Researcher: The target is a carrier domain-containing protein from Oscillospiraceae, possibly just one domain of it: MIFKINYEKVIINTLKEIASDKNINKDTIILKDIYIDSMGWLQFLIKLEKKLKCTFEPDFLAKGKYETVEDLINGIKNYVNSK

The starting nanobody, numbered sequentially rather than by an antibody scheme, is: QVQLVESGGGSVQAGGSLRLSCAASGRSISNYLMAWFRQAPGKERENVAVISDKDGSTYYAESVKGRFTISRDNAKNTVYLQMNSLKPEDTAVYYCAAFRFRYGLGSGLGIDSYWGQGTQVTVSS

Backbone model:
Amino acid sequence: MIFKINYEKVIINTLKEIASDKNINKDTIILKDIYIDSMGWLQFLIKLEKKLKCTFEPDFLAKGKYETVEDLINGIKNYVNSK
Amino acid sequence: QVQLVESGGGSVQAGGSLRLSCAASGRSISNYLMAWFRQAPGKERENVAVISDKDGSTYYAESVKGRFTISRDNAKNTVYLQMNSLKPEDTAVYYCAAFRFRYGLGSGLGIDSYWGQGTQVTVSS
């Protein structure tokens, strides 16, 4: 049995946990509306690896620029599905 | 580009200590968030410790808190992991990693990451 991952839900819930912000959604502007420092962003990635059961390779988001939460969701989804 | 090379791994009896080093080259690590990860056979890779680029604040996984200490020496471009009171459960390949989070007005979030090849730590009962 294969479960379809709801990337939007998983990623948004993880952002809400790290930022302690219930109002985050796919249209949220990351650097304008989310207050997470570098340590918080690393914890986001670590938490996400556990939730998605995957390991992020060195080139994963290396050259990406993500303005909205939707951009981040799509980037992560495409990475995981390309493996 | 940043190249990371770990050293200091080996075999030790339970209760012993090891000090891992991560020598960086290519660029200064002063602006990078530095971290240690580990992966035991058949398990997912896990974060062990992190040290901030901004103020030197640290984070430790609960399983190593009080036993492991991460530190950095920016002049030597090197990061360390002091591992005390080692347990068989600490047996793993240990990886050093560097992260730079790019922020800018209108640029969005960008993430650069670099990883070493790892060093084996084996703790015998």
């Amino acid at each position: 049995m294969i479960f379809k991952i709801n990337y939007e839900k998983v990623i948004i819930n993880t952002l809400k946990e790290i930022a302690s912000d219930k109002n985050i959604n796919k249209d949220t502007i990351i650097l304008k509306d989310i207050y997470i420092d570098s340590m918080g962003w690393l914890q986001f990635l670590i938490k996400l690896e556990k939730k998605l059961k995957c390991t992020f390779e060195p080139d994963f988001l290396a050259k990406g620029k993500y303005e909205t939460v939707e951009d981040l969701i799509n980037g992560i989804k495409n990475y995981v599905n390309s493996k | 580009q940043v190249q990371l090379v770990e050293s200091g791994g080996g075999s030790v009896q339970a209760g012993g200590s090891l000090r891992l080093s991560c020598a960086a080259s290519g660029r200064s690590i002063s602006n990078y968030l530095m971290a240690w990860f580990r992966q035991a056979p058949g398990k997912e890779r896990e974060n062990v410790a992190v040290i901030s680029d901004k103020d030197g604040s640290t984070y430790y996984a609960e399983s190593v808190k009080g036993r492991f200490t991460i530190s950095r020496d920016n002049a030597k471009n090197t990061v360390y992991l002091q591992m005390n009171s080692l347990k068989p459960e600490d047996t793993a390949v240990y990886y050093c990693a560097a992260f730079r989070f790019r922020y800018g007005l209108g640029s969005g979030l960008g993430i650069d990451s670099y990883w070493g090849q790892g060093t084996q730590v084996t703790v015998s009962s």

Where does it sit?

Modeller: The structures and binding outcomes here are all computed, not measured. The nanobody's CDR1, CDR2 and framework meet a largely hydrophobic helical face that includes target M39, L42 and I46. CDR3 covers target W41 and L45 and reaches the loop running from P58 to Y66.

Researcher: Is F to W at position 99 predicted to enhance affinity, reduce it or be neutral?

Modeller: Neutral. In CDR3, F99 rests against target L42. The larger ring also reaches L45, and binder L109 picks up target L31, but the extra contact brings no clear benefit. The starting design remains the running best.

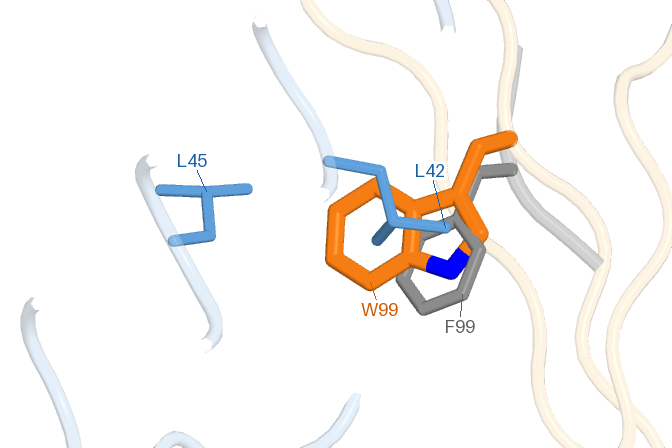
F to W at position 99 beside target L42 and L45, with the old side chain gray, the new one orange and target residues blue. Here and below, any dashes link polar atoms that lie close in one sampled model; only those that persist from model to model count as bonds in the text.

Researcher: What is the verdict on G to F at position 104: help, hindrance or neither?

Modeller: Neither, in the prediction, so G104 stays. Both residues only graze target L31, although binder S107 gains contact with target K65. The ring seems to find little to bury itself against.

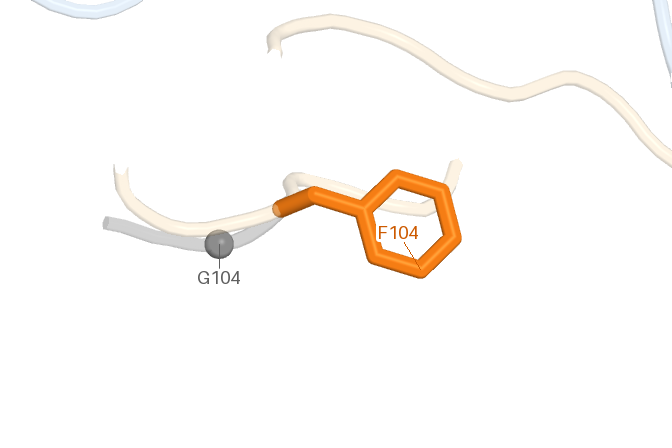
G to F at position 104, with no target residue close enough to draw.

Researcher: Is binding impaired by I to L at position 111?

Modeller: No, it is predicted to be enhanced, and this candidate becomes the running best. In CDR3, I111 touches target L45 and L61 and makes a backbone hydrogen bond with A62. Leucine keeps only the L61 contact, so the contacts don't explain the gain.

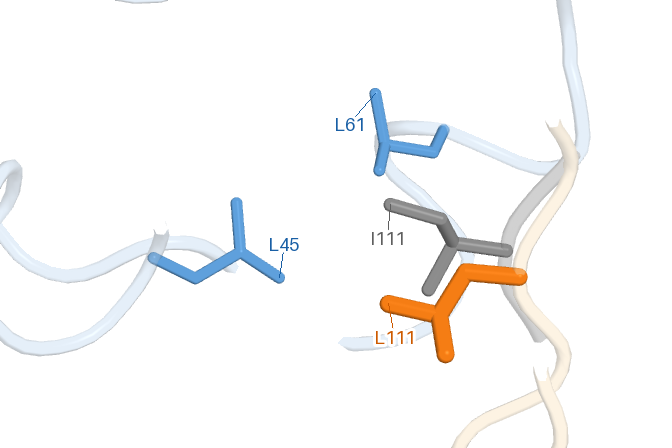
I to L at position 111, with target L45 and L61.

Researcher: Does L to R at position 105 give the target a stronger partner than the running best?

Modeller: An equivalent one is predicted, so L105 stays. Neither side chain makes lasting contact with the target, which may be why this CDR3 position tolerates a charge. Framework W115 loses its contact with target P58 at no evident cost.

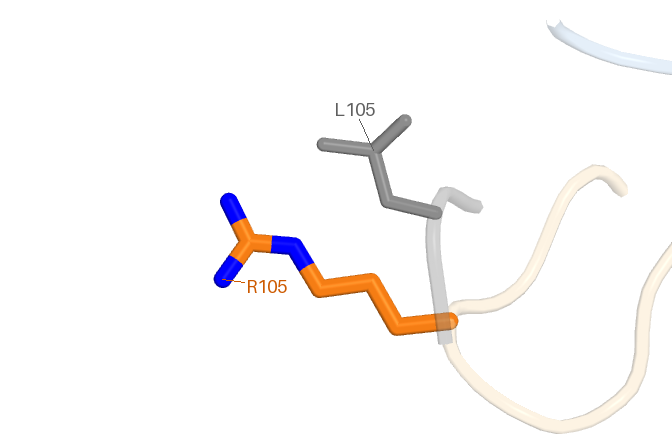
L to R at position 105, with no target residue near enough to show.

Researcher: How would you classify I in place of L at position 33?

Modeller: Affinity-reducing, by prediction. L33 in CDR1 nestles against target S38, M39 and L42, and isoleucine loses L42. It is just as hydrophobic but branches closer to the backbone, so shape probably matters here.

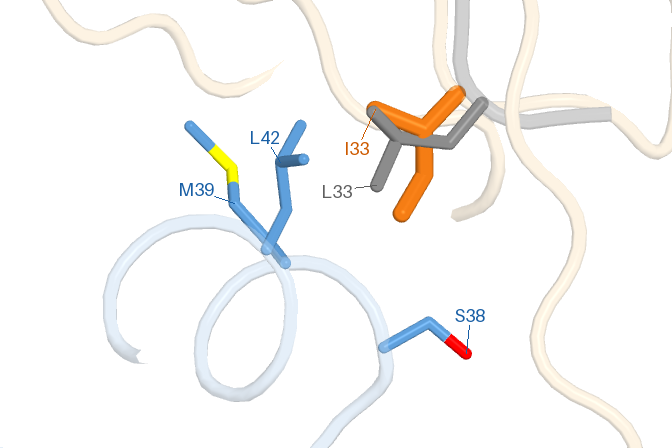
L to I at position 33, with target S38, M39 and L42.

Researcher: Is S to F at position 113 a help, a hindrance or neither?

Modeller: A predicted hindrance. In the running best, S113 of CDR3 merely brushes target P58 and D59. Phenylalanine lies against E57 and P58, but this acidic stretch may be a poor home for a hydrophobic group.

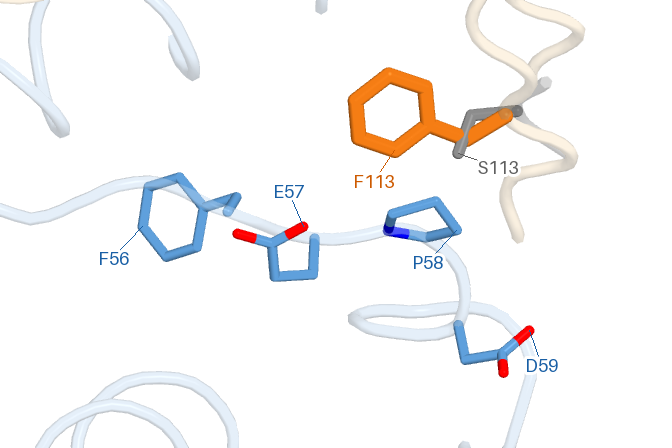
S to F at position 113, with target F56, E57, P58 and D59.

Researcher: Does L to W at position 33 impair binding?

Modeller: Yes, severely, in the prediction. Where leucine fits against target S38, M39 and L42, tryptophan leaves the complex without a reliable pose, so its contacts can't be described. The ring is plausibly too large for the space, and L33 stays.

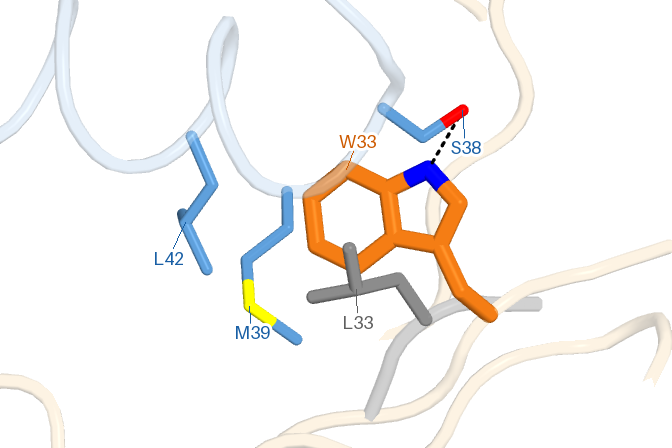
L to W at position 33, with target S38, M39 and L42.

Researcher: Does L to Y at position 109 make a stronger partner?

Modeller: No, a weaker one is expected. L109 in CDR3 leans on target W41 and shares a backbone hydrogen bond with Y66. Tyrosine gives up both and meets target L31 instead, suggesting that the bigger side chain displaces this part of the loop.

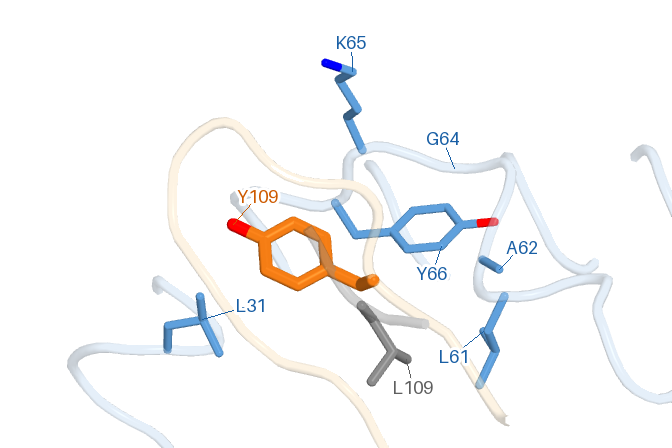
L to Y at position 109, with the old binder laid onto the new pose near target L31, L61, K65 and Y66.

Researcher: Is S to V at position 113 enhancing, reducing or neutral?

Modeller: It is predicted to reduce affinity. Valine turns serine's glancing touch into firmer contact with target P58, while binder Y103 loses its hydrogen bond to target S38. Both larger, hydrophobic replacements do worse, so the small, polar S113 seems better suited and stays.

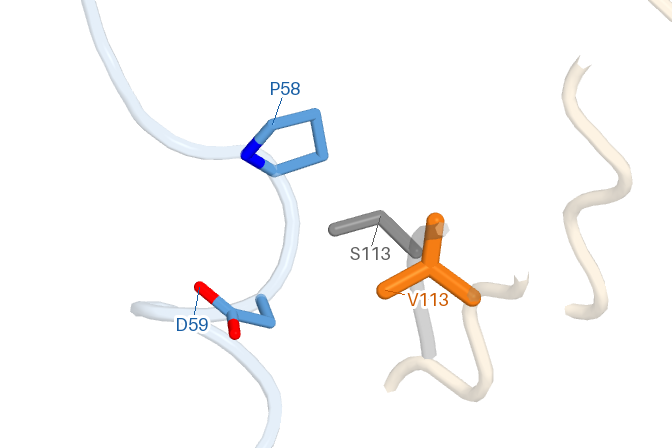
S to V at position 113, with target P58 and D59.

Researcher: Your verdict on D to E at position 53?

Modeller: A help, as modelled, and it joins L111 in the running best. D53 in CDR2 has no stable contact with the target. Glutamate carries the same charge one carbon farther out, which apparently lets it hydrogen bond to target S38. Binder Y103 gives up its own bond to that serine.

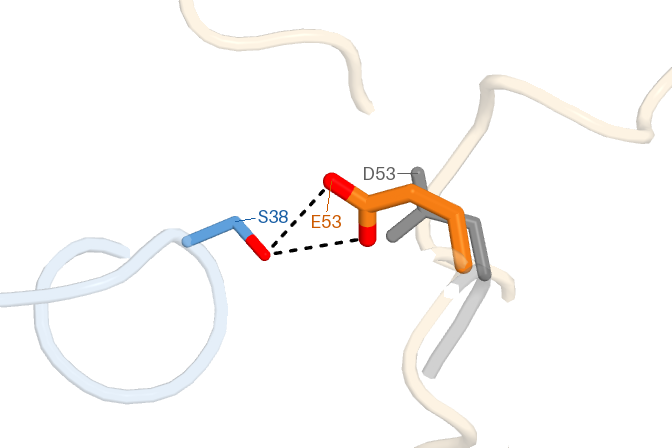
D to E at position 53, with target S38.

Researcher: Is binding impaired by changing L back to I at position 111?

Modeller: Yes, it is predicted to be impaired. In the current running best, L111 both touches target L61 and forms a backbone hydrogen bond with it. Isoleucine adds contact with target L45 but loses that bond, so leucine again comes out ahead.

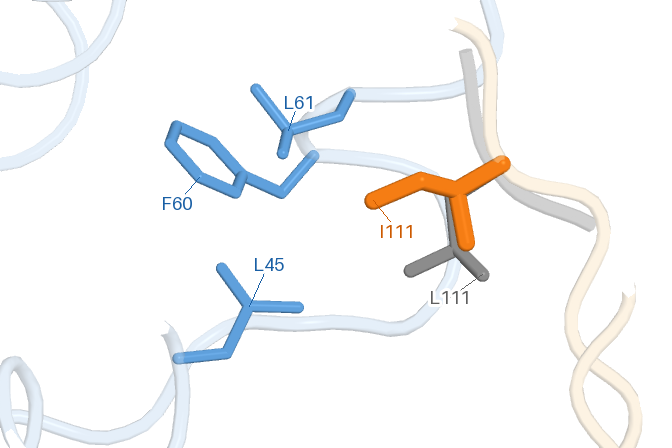
L to I at position 111, with target L45, F60 and L61.

Researcher: Does L to F at position 111 give a stronger partner?

Modeller: A weaker one, by prediction. Phenylalanine touches target L45 and L61, and the backbone hydrogen bond moves from L61 to A62, much as in the starting design. Both residues that reach L45 from here fare worse, so leucine may seat the loop better. It stays.

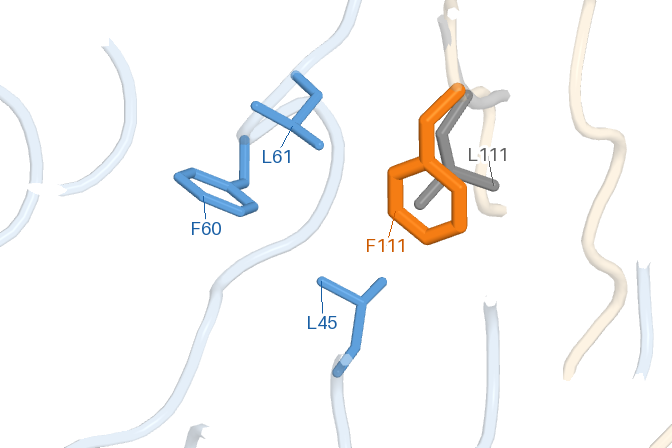
L to F at position 111, with target L45, F60 and L61.

Researcher: How do you classify G to A at position 110?

Modeller: As affinity-reducing in the model. G110 in CDR3 skims target L61. Alanine has no persistent target contact, and binder Y103 comes away from target W41. The loop may need glycine's flexibility or small size, and G110 is kept.

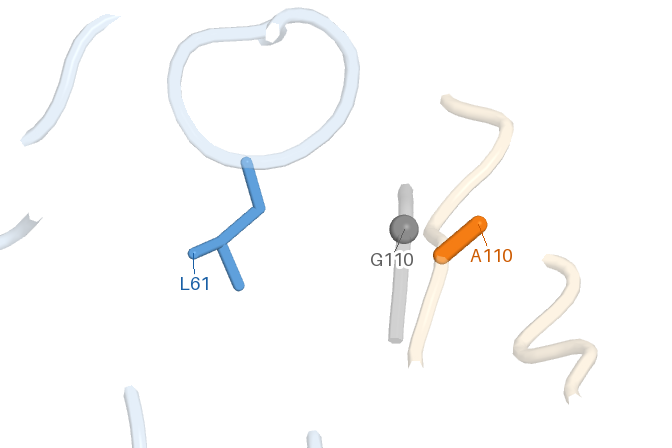
G to A at position 110, with target L61.

Researcher: Does G to S at position 104 help, hinder or do neither?

Modeller: It is predicted to help, and joins E53 and L111 in the running best. Serine only grazes target L31, just as glycine does, so the contacts offer no explanation. An effect on the shape of CDR3 is possible.

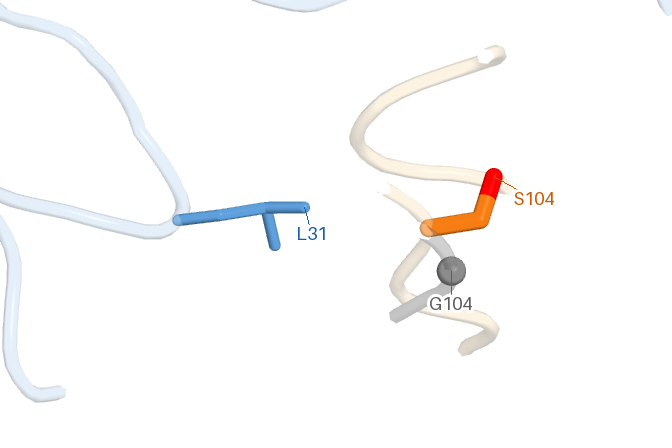
G to S at position 104, with target L31.

Researcher: Is binding impaired by Y to K at position 59?

Modeller: No, it is predicted to be preserved. Both residues lie against target M39 and Q43, lysine's carbon chain presumably standing in for the ring. With nothing clearly gained, CDR2 keeps Y59.

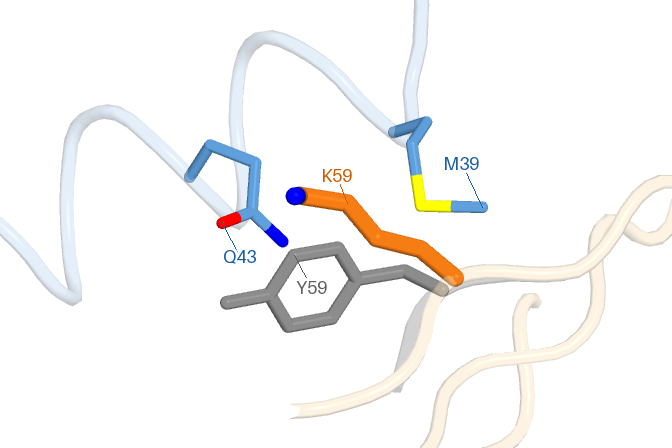
Y to K at position 59, with target M39 and Q43.

Researcher: Does S to R at position 107 offer a stronger partner?

Modeller: No, the prediction is a weaker one. This CDR3 position keeps its backbone hydrogen bond with target Y66, but two others go: binder R102 to the backbone of target A62, and binder L111 to target L61. A long, positive side chain near target K65 may unsettle the loop, so S107 stays.

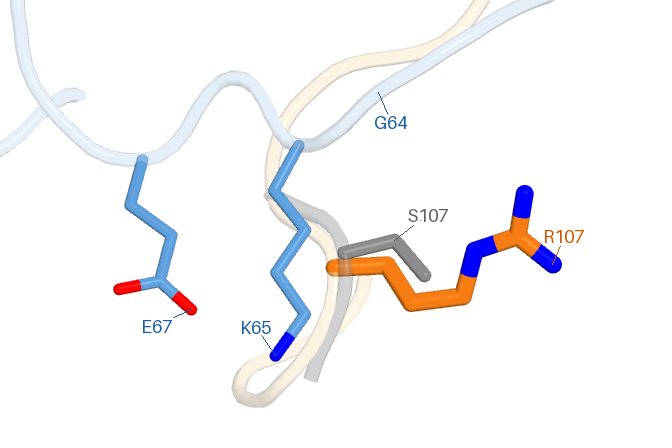
S to R at position 107, with target G64, K65 and E67.

Researcher: Is S to K at position 104 enhancing, reducing or neutral?

Modeller: Strongly affinity-reducing, as computed. Lysine, like serine, hardly touches target L31, yet binder R102 and L111 again lose their hydrogen bonds to target A62 and L61. Phenylalanine is tolerated here in the starting design, so charge is a likelier cause than bulk alone. S104 stays.

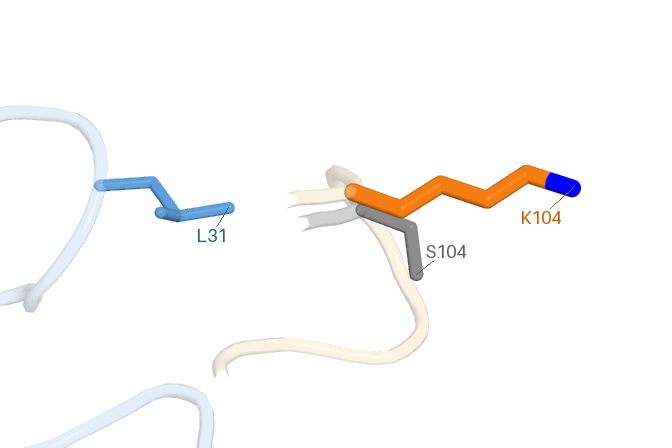
S to K at position 104, with target L31.

Researcher: Which candidate is best overall?

Modeller: The one with three substitutions: D to E at position 53, G to S at position 104 and I to L at position 111. Its interface is modelled with confidence, and it is predicted to bind far better than the starting design. Its sequence is: QVQLVESGGGSVQAGGSLRLSCAASGRSISNYLMAWFRQAPGKERENVAVISEKDGSTYYAESVKGRFTISRDNAKNTVYLQMNSLKPEDTAVYYCAAFRFRYSLGSGLGLDSYWGQGTQVTVSS

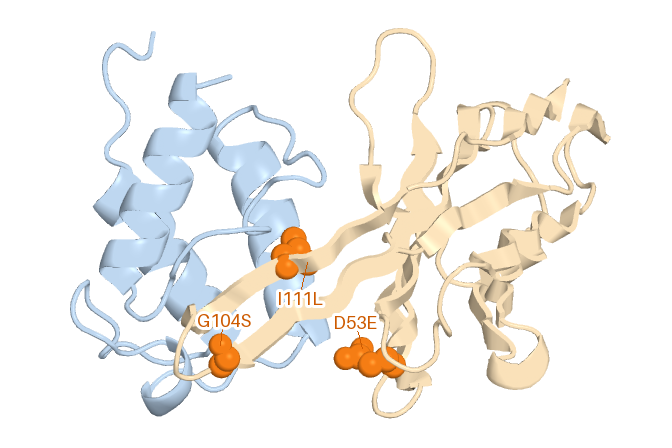
The final complex, with the target pale blue, the binder pale orange and the side chains that differ from the start as orange spheres.

Researcher: What does this target want from a binder?

Modeller: The predictions favor a well-fitted hydrophobic patch over target M39, W41 and L42, supplied by binder L33, V50, F99, F101, Y103 and L109. Leucine is preferred at 33 and 109, while 99 accepts either F or W, and 59 either Y or K. Beside this patch, they favor glutamate at 53, long enough to reach target S38.

They also favor a CDR3 that hydrogen bonds to the target loop's backbone: R102 to A62, S107 and L109 to Y66, and L111 to L61. That goes with leucine at 111, glycine at 110 and serine at 104, 107 and 113. They disfavor large rings at 33, 109 and 111, isoleucine at 33 and 111, hydrophobic replacements at 113, and long, positive side chains at 104 and 107. Touching more of this target does not by itself improve predicted binding.